# Substitutions in a three-helix minibinder against a DUF1273 domain-containing protein

The target is a DUF1273 domain-containing protein from Oscillospiraceae, and the sequence shown may be only one of its domains. The binder is a 63-residue minibinder.

Target sequence: MTDKFTVSLFGHRIIEDAQPVEQKLYELLRIIIQGNREVEFLVGRNGEFDLMVASVVRRLKKEIYSENVFLTLVLPYETAELRNNIESFENYYDSIEICEACAEQNFKSAFTARNRDMVDRSDLVIVYVKNNSGGAYQTLRYAEKNEKKIVNLYHTREYL

Starting binder sequence: MSLDQVRRHALVLGELAGDPPSPEAVEELKEQLAALFEAMGVDRETIDRAFDEARREMEAARQ

Modelled complex:
């Protein structure tokens, strides 16, 4: 049994209005960090949301000066980007995981397996899902089916 | 986590929901806060009270 609070985060590859999303993400993650003895954030590297998550976690680690916050990159296989930039990645992320079982599958199935593994390990799932399609949406549906606690950062806009 | 801590967090998140937030934004925030704080082990009664107190505080500040 572990005292670690684990959060997985998934979102669309493109964020059209990033600043409000980033502000809300920052406050949510700050609350999580301050409310738990040890926190691990599981994130991919598949688009703008994933990069935003990593950036926000790193900023919070500096501001709170916490040694109990871990940013973990989870990949379905070793990518060329990782191979060519290993030192930079090891300085940027606290841990890098490669899902070997995911790598036994074809390319598309590998990302689905990676996402489901992350959800299964999580106490909370945070998503940015605007569209009812795509990998992040499918992961949201999986998390819902498995009765995970979920926060979706996409908010309803006012109609004119 | 205490009621006061939850209330203060709700106030910060509420400022991000708009000025004034729409009724829909308020309900989304309430759902998000419940999911977040329940995941962190806070009982639902504390969450509901903290949200109600935060909502009243925000409304009073806008007068």
């Amino acid at each position: 049994m572990t005292d670690k609070f684990t959060v997985s985060l998934f979102g669309h590859r493109i964020i059209e209005d990033a600043q409000p999303v980033e502000q809300k993400l920052y406050e949510l993650l700050r609350i999580i960090i301050q409310g738990n003895r040890e926190v691990e954030f599981l994130v991919g590297r598949n688009g703008e949301f994933d990069l935003m998550v990593a950036s926000v976690v790193r900023r919070l680690k500096k501001e709170i000066y916490s040694e109990n916050v871990f940013l973990t990159l989870v990949l379905p296989y070793e990518t060329a980007e990782l191979r060519n930039n290993i030192e930079s990645f090891e300085n940027y992320y606290d841990s890098i995981e490669i899902c070997e079982a995911c790598a036994e599958q074809n390319f598309k199935s590998a990302f689905t397996a990676r996402n489901r593994d992350m959800v299964d390990r999580s106490d909370l799932v945070i998503v940015y899902v605007k569209n009812n399609s795509g990998g992040a949406y499918q992961t949201l549906r999986y998390a819902e089916k498995n009765e995970k606690k979920i926060v979706n950062l996409y908010h309803t806009r006012e109609y004119l | 986590m205490s009621l006061d801590q939850v209330r203060r967090h709700a106030l910060v998140l509420g400022e991000l929901a708009g000025d004034p937030p729409s009724p829909e934004a308020v309900e989304e925030l309430k759902e998000q806060l419940a999911a977040l704080f329940e995941a962190m082990g806070v009982d639902r009664e504390t969450i509901d009270r903290a949200f109600d107190e935060a909502r009243r505080e925000m409304e009073a500040a806008r007068q």

All structures and all changes in binding described here are computed predictions; no measurement has confirmed them.

## The site and the starting interface

The site combines one face of a target helix (Q23, K24, E27, L28, R30, I31, I32, G35) with neighboring strands and loops. F5, I31, I32 and L124 offer greasy surface, while K24, E27 and K149 bring charge.

Binder helix 1 lies along the target helix through H9, V12, L13 and L16. Helix 2 supplies L36, F37, A39 and M40 to the greasy surface, E38 to a salt bridge with K149, and Q32 and E28 to polar contacts with K24, N152 and T156. Each variant below is compared with the best design so far, and its substitutions are carried forward only if it is predicted to be better.

## The helix 2 end: M40 and E38

The first variant carries M40->Q. In the starting design, M40 sits near the end of helix 2, against target residues F5, I31, I32 and G35. M40->Q — predicted call: much worse. The model no longer places the complex with confidence, so no new contacts can be read. A likely reason is that glutamine brings a polar group to a greasy pocket.

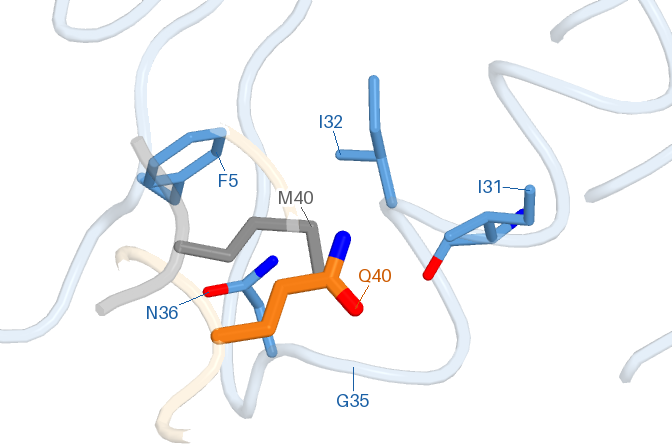
Close-up of M40->Q near target residues F5, I31, I32, G35 and N36, with the old side chain gray, the new one orange and the target's residues blue. Here and below, any dashes link polar atoms that lie close in one sampled model; the text follows the consensus of the predictions, so the two can differ.

The next variant carries E38->N, which replaces the partner of K149 in the salt bridge. Taken alone, the E38->N variant may well bind the target less tightly than the best design so far, according to the prediction. N38 still forms a hydrogen bond to K149, but contacts by E28, Q32 and L36 with H155, K24 and I31 disappear. Asparagine is neutral, so the loss of charge pairing with the lysine probably contributes.

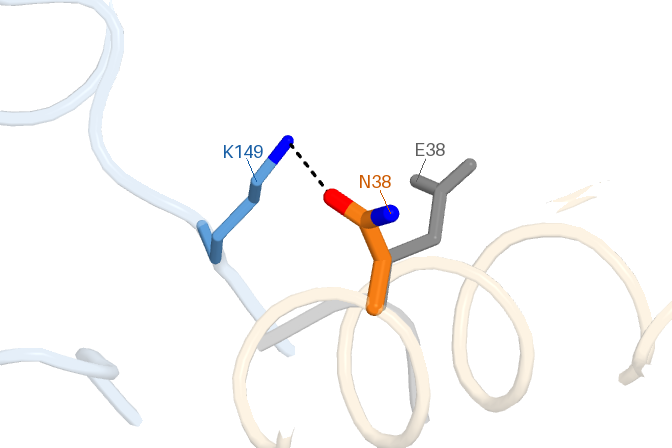
Close-up of E38->N beside target residue K149.

## Helix 1 against the target helix: L16 and H9

L16->A/A39->E changes both binder helices. L16 lies against Q23, K24 and E27 of the target, and A39 fits beside F5, L124 and K149. Following L16->A/A39->E, binding to the target is predicted to be strongly reduced. The modelled pose is too uncertain to give new contacts. Lost bulk at position 16 and a charge placed beside F5 and L124 are both plausible causes, and the pair does not separate them.

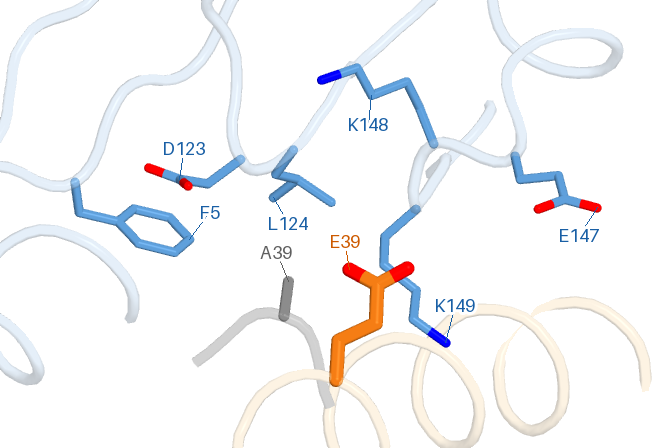
Close-up of A39->E, with the variant laid onto the earlier design's pose, near target residues F5, L124 and K149.

H9->R/L16->I keeps position 16 greasy and alters the start of the helix 1 contact, where H9 touches I31. The H9->R/L16->I variant's predicted affinity for the target decreases. R9 still rests on I31 and gains a hydrogen bond to Q34, while I16 keeps Q23 and E27 but loses K24. L36 picks up L28, yet L13 lets go of L28, and both L36 and F37 leave I31. The added polar contact may not repay this loss of greasy contact; the share of each substitution is unknown.

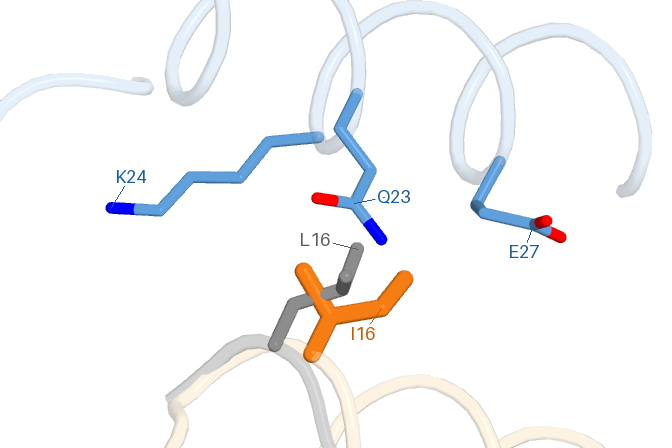
Close-up of L16->I near target residues Q23, K24 and E27.

The next variant has H9->Y alone, again at the residue that meets I31. H9->Y — predicted call: worse. Y9 stays on I31 and forms a hydrogen bond to Q34. Q32 and L36 gain contacts with H155, T156 and L28, but V12 loses E27, L13 loses L28 and L16 loses Q23. The larger aromatic ring may disturb how the rest of helix 1 sits.

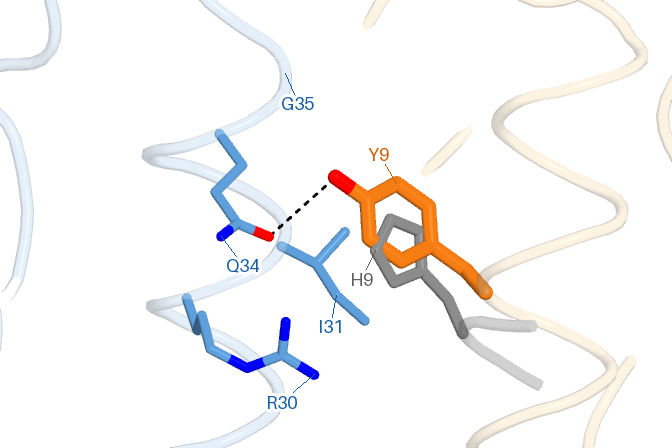
Close-up of H9->Y near target residues R30, I31, Q34 and G35.

## Along helix 2: E28 and M40

E28->L/M40->L places leucine at two points on helix 2. E28 contacts H155 and hydrogen-bonds to T156, including its backbone; M40 fills the pocket around F5, I31, I32 and G35. On its own, the E28->L/M40->L variant may well bind the target far less tightly than the best design so far, by prediction. No reliable contacts emerge for either leucine. Leucine cannot replace the hydrogen bonds of E28, and its shape differs from methionine's, but the two effects cannot be told apart.

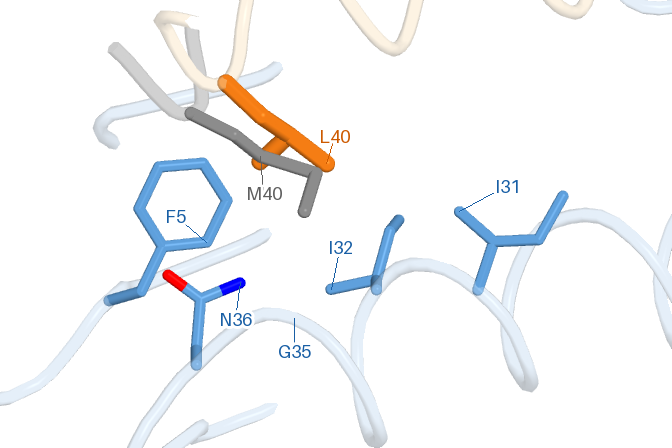
Close-up of M40->L near target residues F5, I31, I32 and G35.

L3->Q/M40->Q combines a residue early in helix 1 that has no steady target contact with the pocket residue M40. Following L3->Q/M40->Q, binding to the target is predicted to be greatly reduced. The model again gives no trustworthy pose. Since M40->Q alone has a similar predicted effect, the polar side chain at position 40 is enough to account for the drop, and L3->Q remains unjudged.

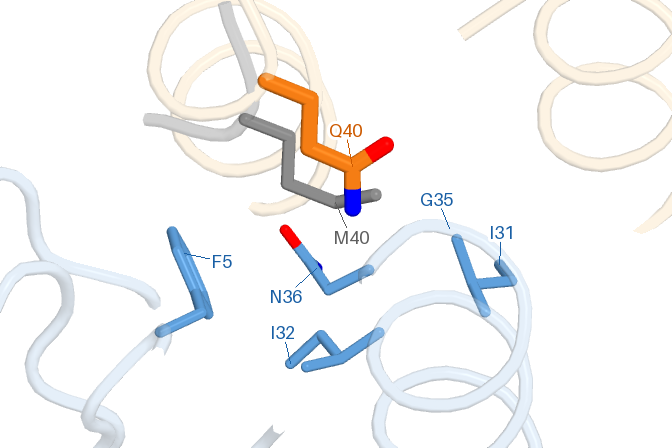
Close-up of M40->Q in the L3->Q/M40->Q variant, laid onto the earlier design's pose, near target residues F5, I31, I32 and G35.

E28->R/M40->N reverses the charge at the residue facing H155 and T156, and puts a short amide where M40 meets F5, I31, I32 and G35. The E28->R/M40->N variant's predicted affinity for the target decreases sharply. New contacts cannot be assigned. Asparagine is smaller and more polar than methionine, which probably suits the greasy pocket poorly, though the arginine may also contribute.

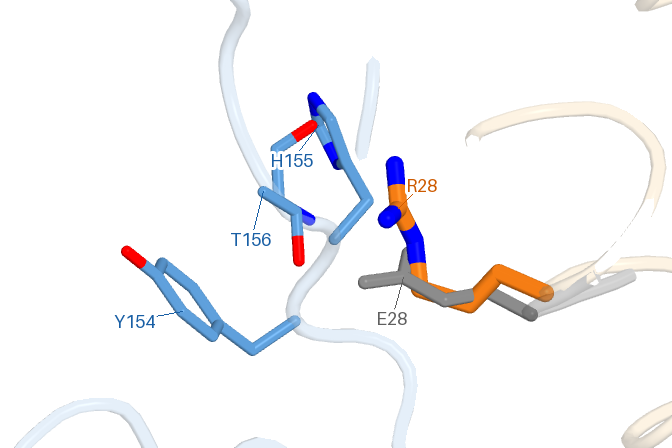
Close-up of E28->R, with the variant laid onto the earlier design's pose, near target residues Y154, H155 and T156.

## The helix 1 core: L13 and H9

L13->D alters the middle of helix 1, where L13 lies against L28 and I31. L13->D — predicted call: much worse. The pose loses the model's confidence, leaving no contacts to describe. A negative charge facing two greasy side chains, with the acidic E27 nearby, is a likely cause.

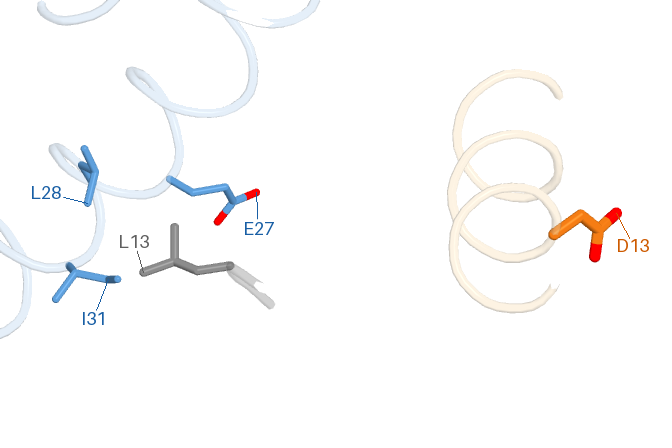
Close-up of L13->D, with the variant laid onto the earlier design's pose, near target residues E27, L28 and I31.

H9->N places a small amide at the position that touches I31. Taken alone, the H9->N variant may well bind the target more tightly than the best design so far, according to the prediction, and H9->N is carried forward. N9 remains on I31. A35 gains K149 and L36 gains L28, while E28 loses H155 and Q32 loses K24 and V151. These exchanges do not clearly explain the gain; a compact polar side chain may simply fit this edge better than a bulky one.

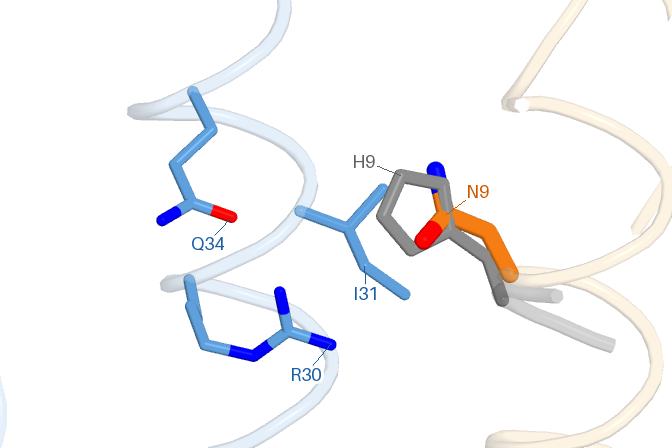
Close-up of H9->N near target residues R30, I31 and Q34.

## Helix 3, away from the site: E53

E53->R reverses a charge on helix 3, where E53 has no steady contact with the target. Following E53->R, binding to the target is predicted to be essentially unaltered. R53 makes no steady contact either, and its distance from the site probably explains the result.

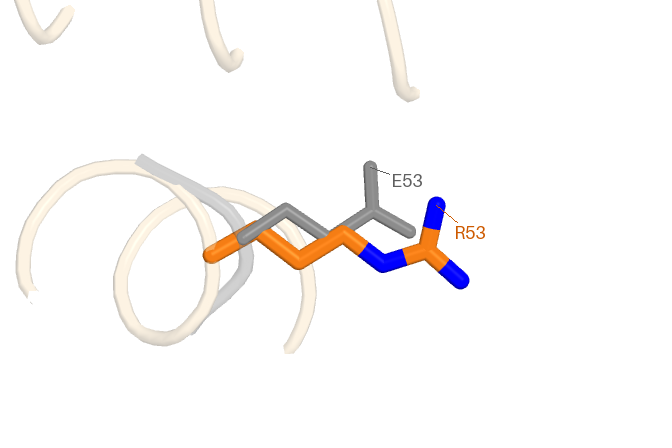
Close-up of E53->R, with no target residue close enough to be drawn.

## Helix 2 and its neighbors: A39, L36, Q32 and M40

E28->L/A39->V changes E28, which in the best design so far only grazes T156 and R157, and A39, which sits on F5, L124 and K149. The E28->L/A39->V variant's predicted affinity for the target decreases greatly. L28 has no steady contact, whereas V39 keeps all three of A39's partners and adds D123. The contacts therefore do not explain the drop. Extra bulk at position 39 may crowd the interface, but the pair leaves this open.

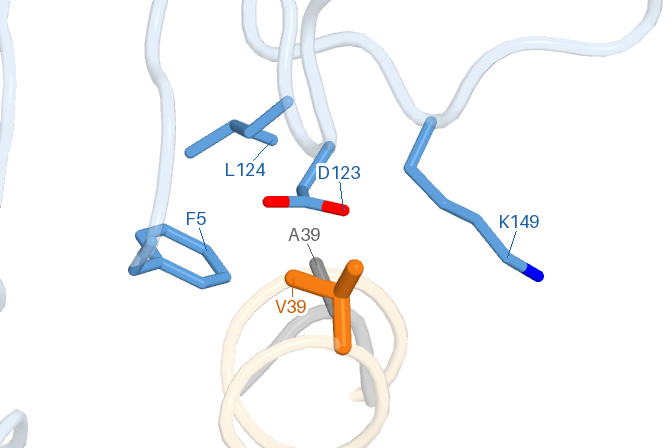
Close-up of A39->V near target residues F5, D123, L124 and K149.

L13->I/L36->Y changes one greasy residue on each helix: L13 touches E27 and I31, and L36 touches L28 and I32. L13->I/L36->Y — predicted call: much worse. The binder shifts on the target. I13 keeps only I31, while Y36 reaches F5, I31, I32 and L124 and hydrogen-bonds to N36. Elsewhere, V12 loses E27, L16 loses K24 and A39 loses L124. The larger tyrosine may force the shift, although L13->I could share the blame.

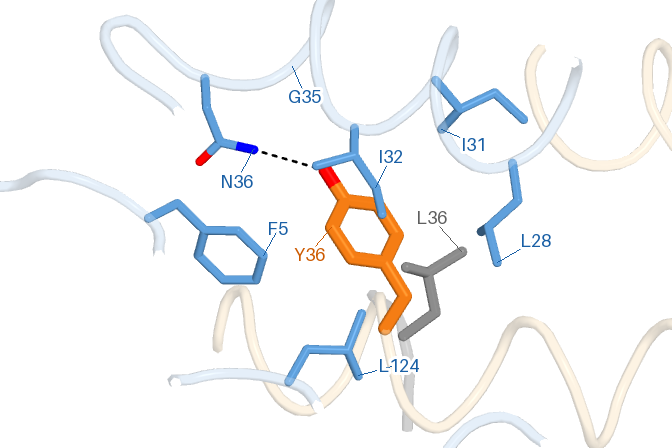
Close-up of L36->Y near target residues F5, I31, I32, N36 and L124.

V12->H/Q32->L replaces V12, which lies against E27, and Q32, whose side chain hydrogen-bonds to the backbone of N152. On its own, the V12->H/Q32->L variant may well bind the target about as tightly as the best design so far, by prediction. H12 hydrogen-bonds to E27, and L32 trades its polar contact for K24, L28 and T156. N9 gains R30, A25 gains Y159 and L36 gains I31, but L16 loses Q23 and K24, and A35 loses K149. Gains and losses may roughly cancel.

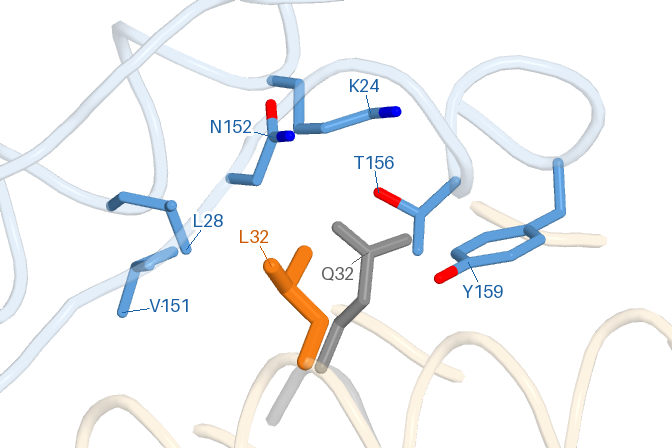
Close-up of Q32->L, with the old binder laid onto the new pose, near target residues K24, L28, N152 and T156.

E24->K/L36->Q affects E24, which skims R157, and L36, which lies on L28 and I32. Following E24->K/L36->Q, binding to the target is predicted to be severely reduced. The model cannot settle on a pose. A polar glutamine among greasy residues is a likely problem, and a lysine near R157 may add repulsion; neither can be singled out.

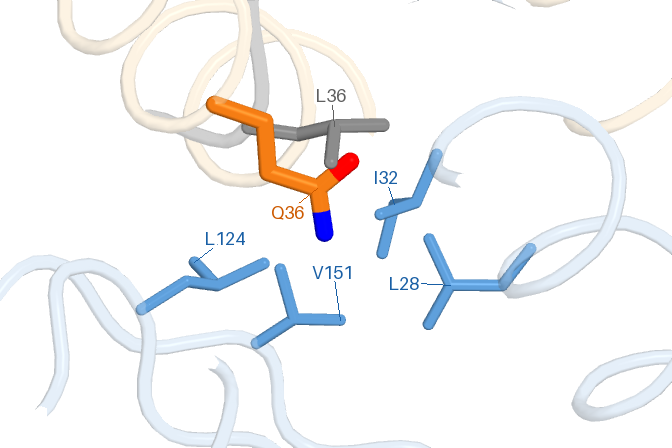
Close-up of L36->Q, with the variant laid onto the earlier design's pose, near target residues L28, I32, L124 and V151.

A25->I/M40->N enlarges A25, which makes only slight contact with R157, and again replaces M40 in its pocket of F5, I31, I32 and G35. The A25->I/M40->N variant's predicted affinity for the target falls steeply. No dependable contacts are available. The short, polar asparagine probably fills the pocket badly, but the effect of A25->I is not isolated.

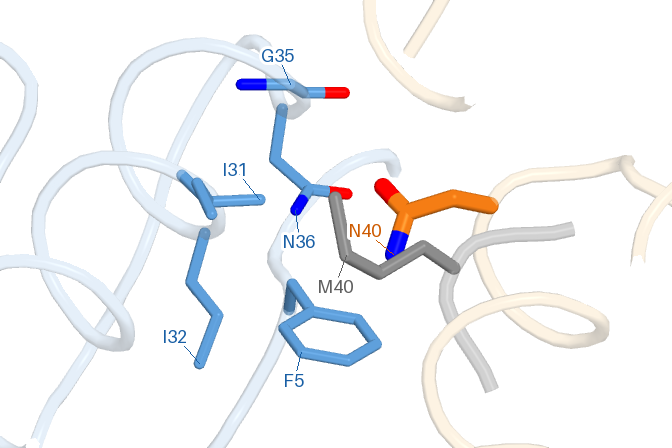
Close-up of M40->N, with the variant laid onto the earlier design's pose, near target residues F5, I31, I32 and G35.

## The noncontacting side of helix 1: L3 and G14

L3->E/G14->L changes two helix 1 residues that have no steady contact with the target. L3->E/G14->L — predicted call: much better. Both substitutions are carried forward, joining H9->N. Neither new side chain touches the target steadily. N9 gains a hydrogen bond to R30, E28 regains H155 and Q32 regains K24, while L16 loses E27, A35 loses K149 and L36 loses L28. The effect is probably indirect: leucine favors a helix more than flexible glycine does. The pair does not show which substitution matters.

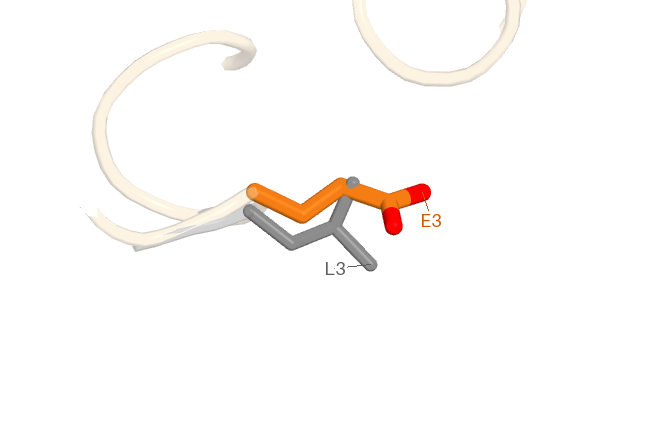
Close-up of L3->E, with no target residue close enough to be drawn.

## The polar edge of helix 2: Q32, E28 and A35

Q32->I replaces a side chain that now hydrogen-bonds to K24 and to the backbone of N152, and also rests on V151. Taken alone, the Q32->I variant may well bind the target less tightly than the best design so far, according to the prediction. I32 keeps V151 but loses both hydrogen bonds, which isoleucine's side chain cannot form. This loss is the likely reason.

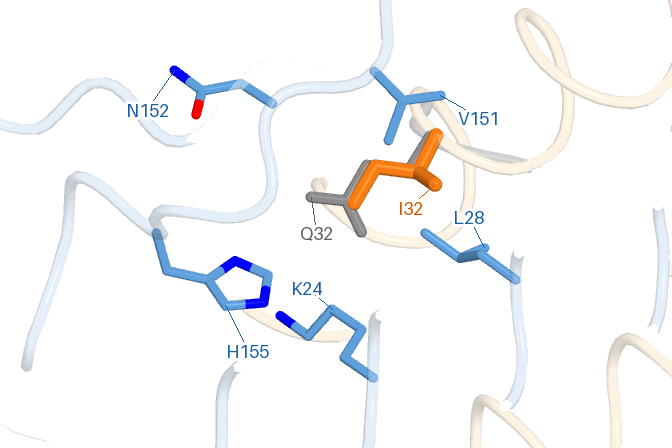
Close-up of Q32->I near target residues K24, V151 and N152.

E28->L/A35->M changes E28, which contacts H155 and hydrogen-bonds to it, and A35, which lightly brushes L124, K149, I150 and V151. Following E28->L/A35->M, binding to the target is predicted to be nearly unaltered. L28 keeps its contact with H155 without the hydrogen bond, M35 settles on K149 and I150, and L13 loses E27. The added greasy contact may offset the lost polar one.

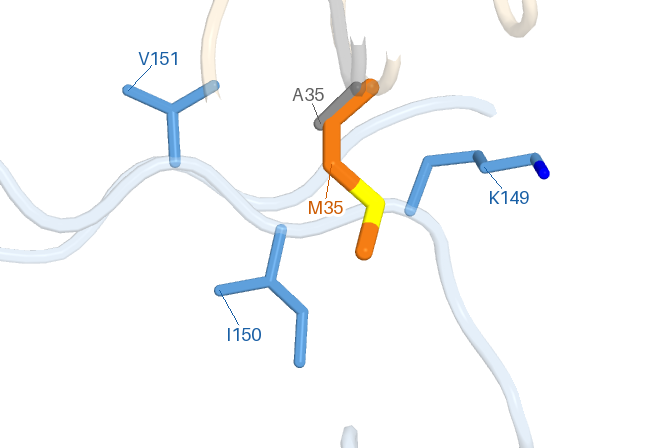
Close-up of A35->M near target residues K149, I150 and V151.

## The best design overall

The best design overall carries L3->E/H9->N/G14->L and is predicted to bind much more tightly than the starting design. Whether it binds in reality is unknown.

Final binder sequence: MSEDQVRRNALVLLELAGDPPSPEAVEELKEQLAALFEAMGVDRETIDRAFDEARREMEAARQ

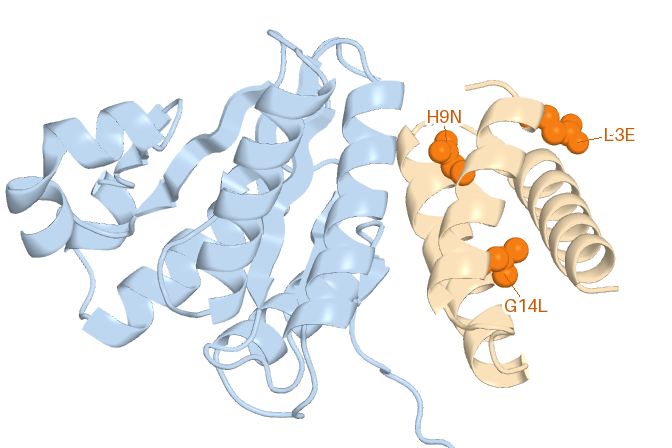
The whole final complex, with the target pale blue, the binder pale orange and the side chains that differ from the start shown as orange spheres.

## What this target wants from a binder

The predictions favor a greasy core facing I31, I32, F5 and L28. Methionine at position 40 is the clearest requirement: glutamine alone is predicted to be very costly, and every pair that replaces M40 also falls sharply. Position 13 favors leucine over a charged residue. Leucine at 36 and 16 also looks valuable, though their replacements appear only in pairs. A39 may need to stay small and uncharged, with the same doubt.

Around this core, the predictions favor matched polar contacts: an acid at 38 for K149, and glutamine at 32 when it can reach both K24 and the N152 backbone. Leucine at 32 appears tolerable in one earlier pair, so that preference depends on context. At position 9, compact asparagine is favored over histidine, and tyrosine is not. E28 seems replaceable by leucine alongside A35->M, but its other pairings leave its role unsettled.

Residues away from the target deserve attention too. E53->R makes little predicted difference, whereas L3->E/G14->L together bring a large predicted gain without touching the target. The main things to avoid are polar or charged side chains in the greasy core, and added bulk that may shift the helices.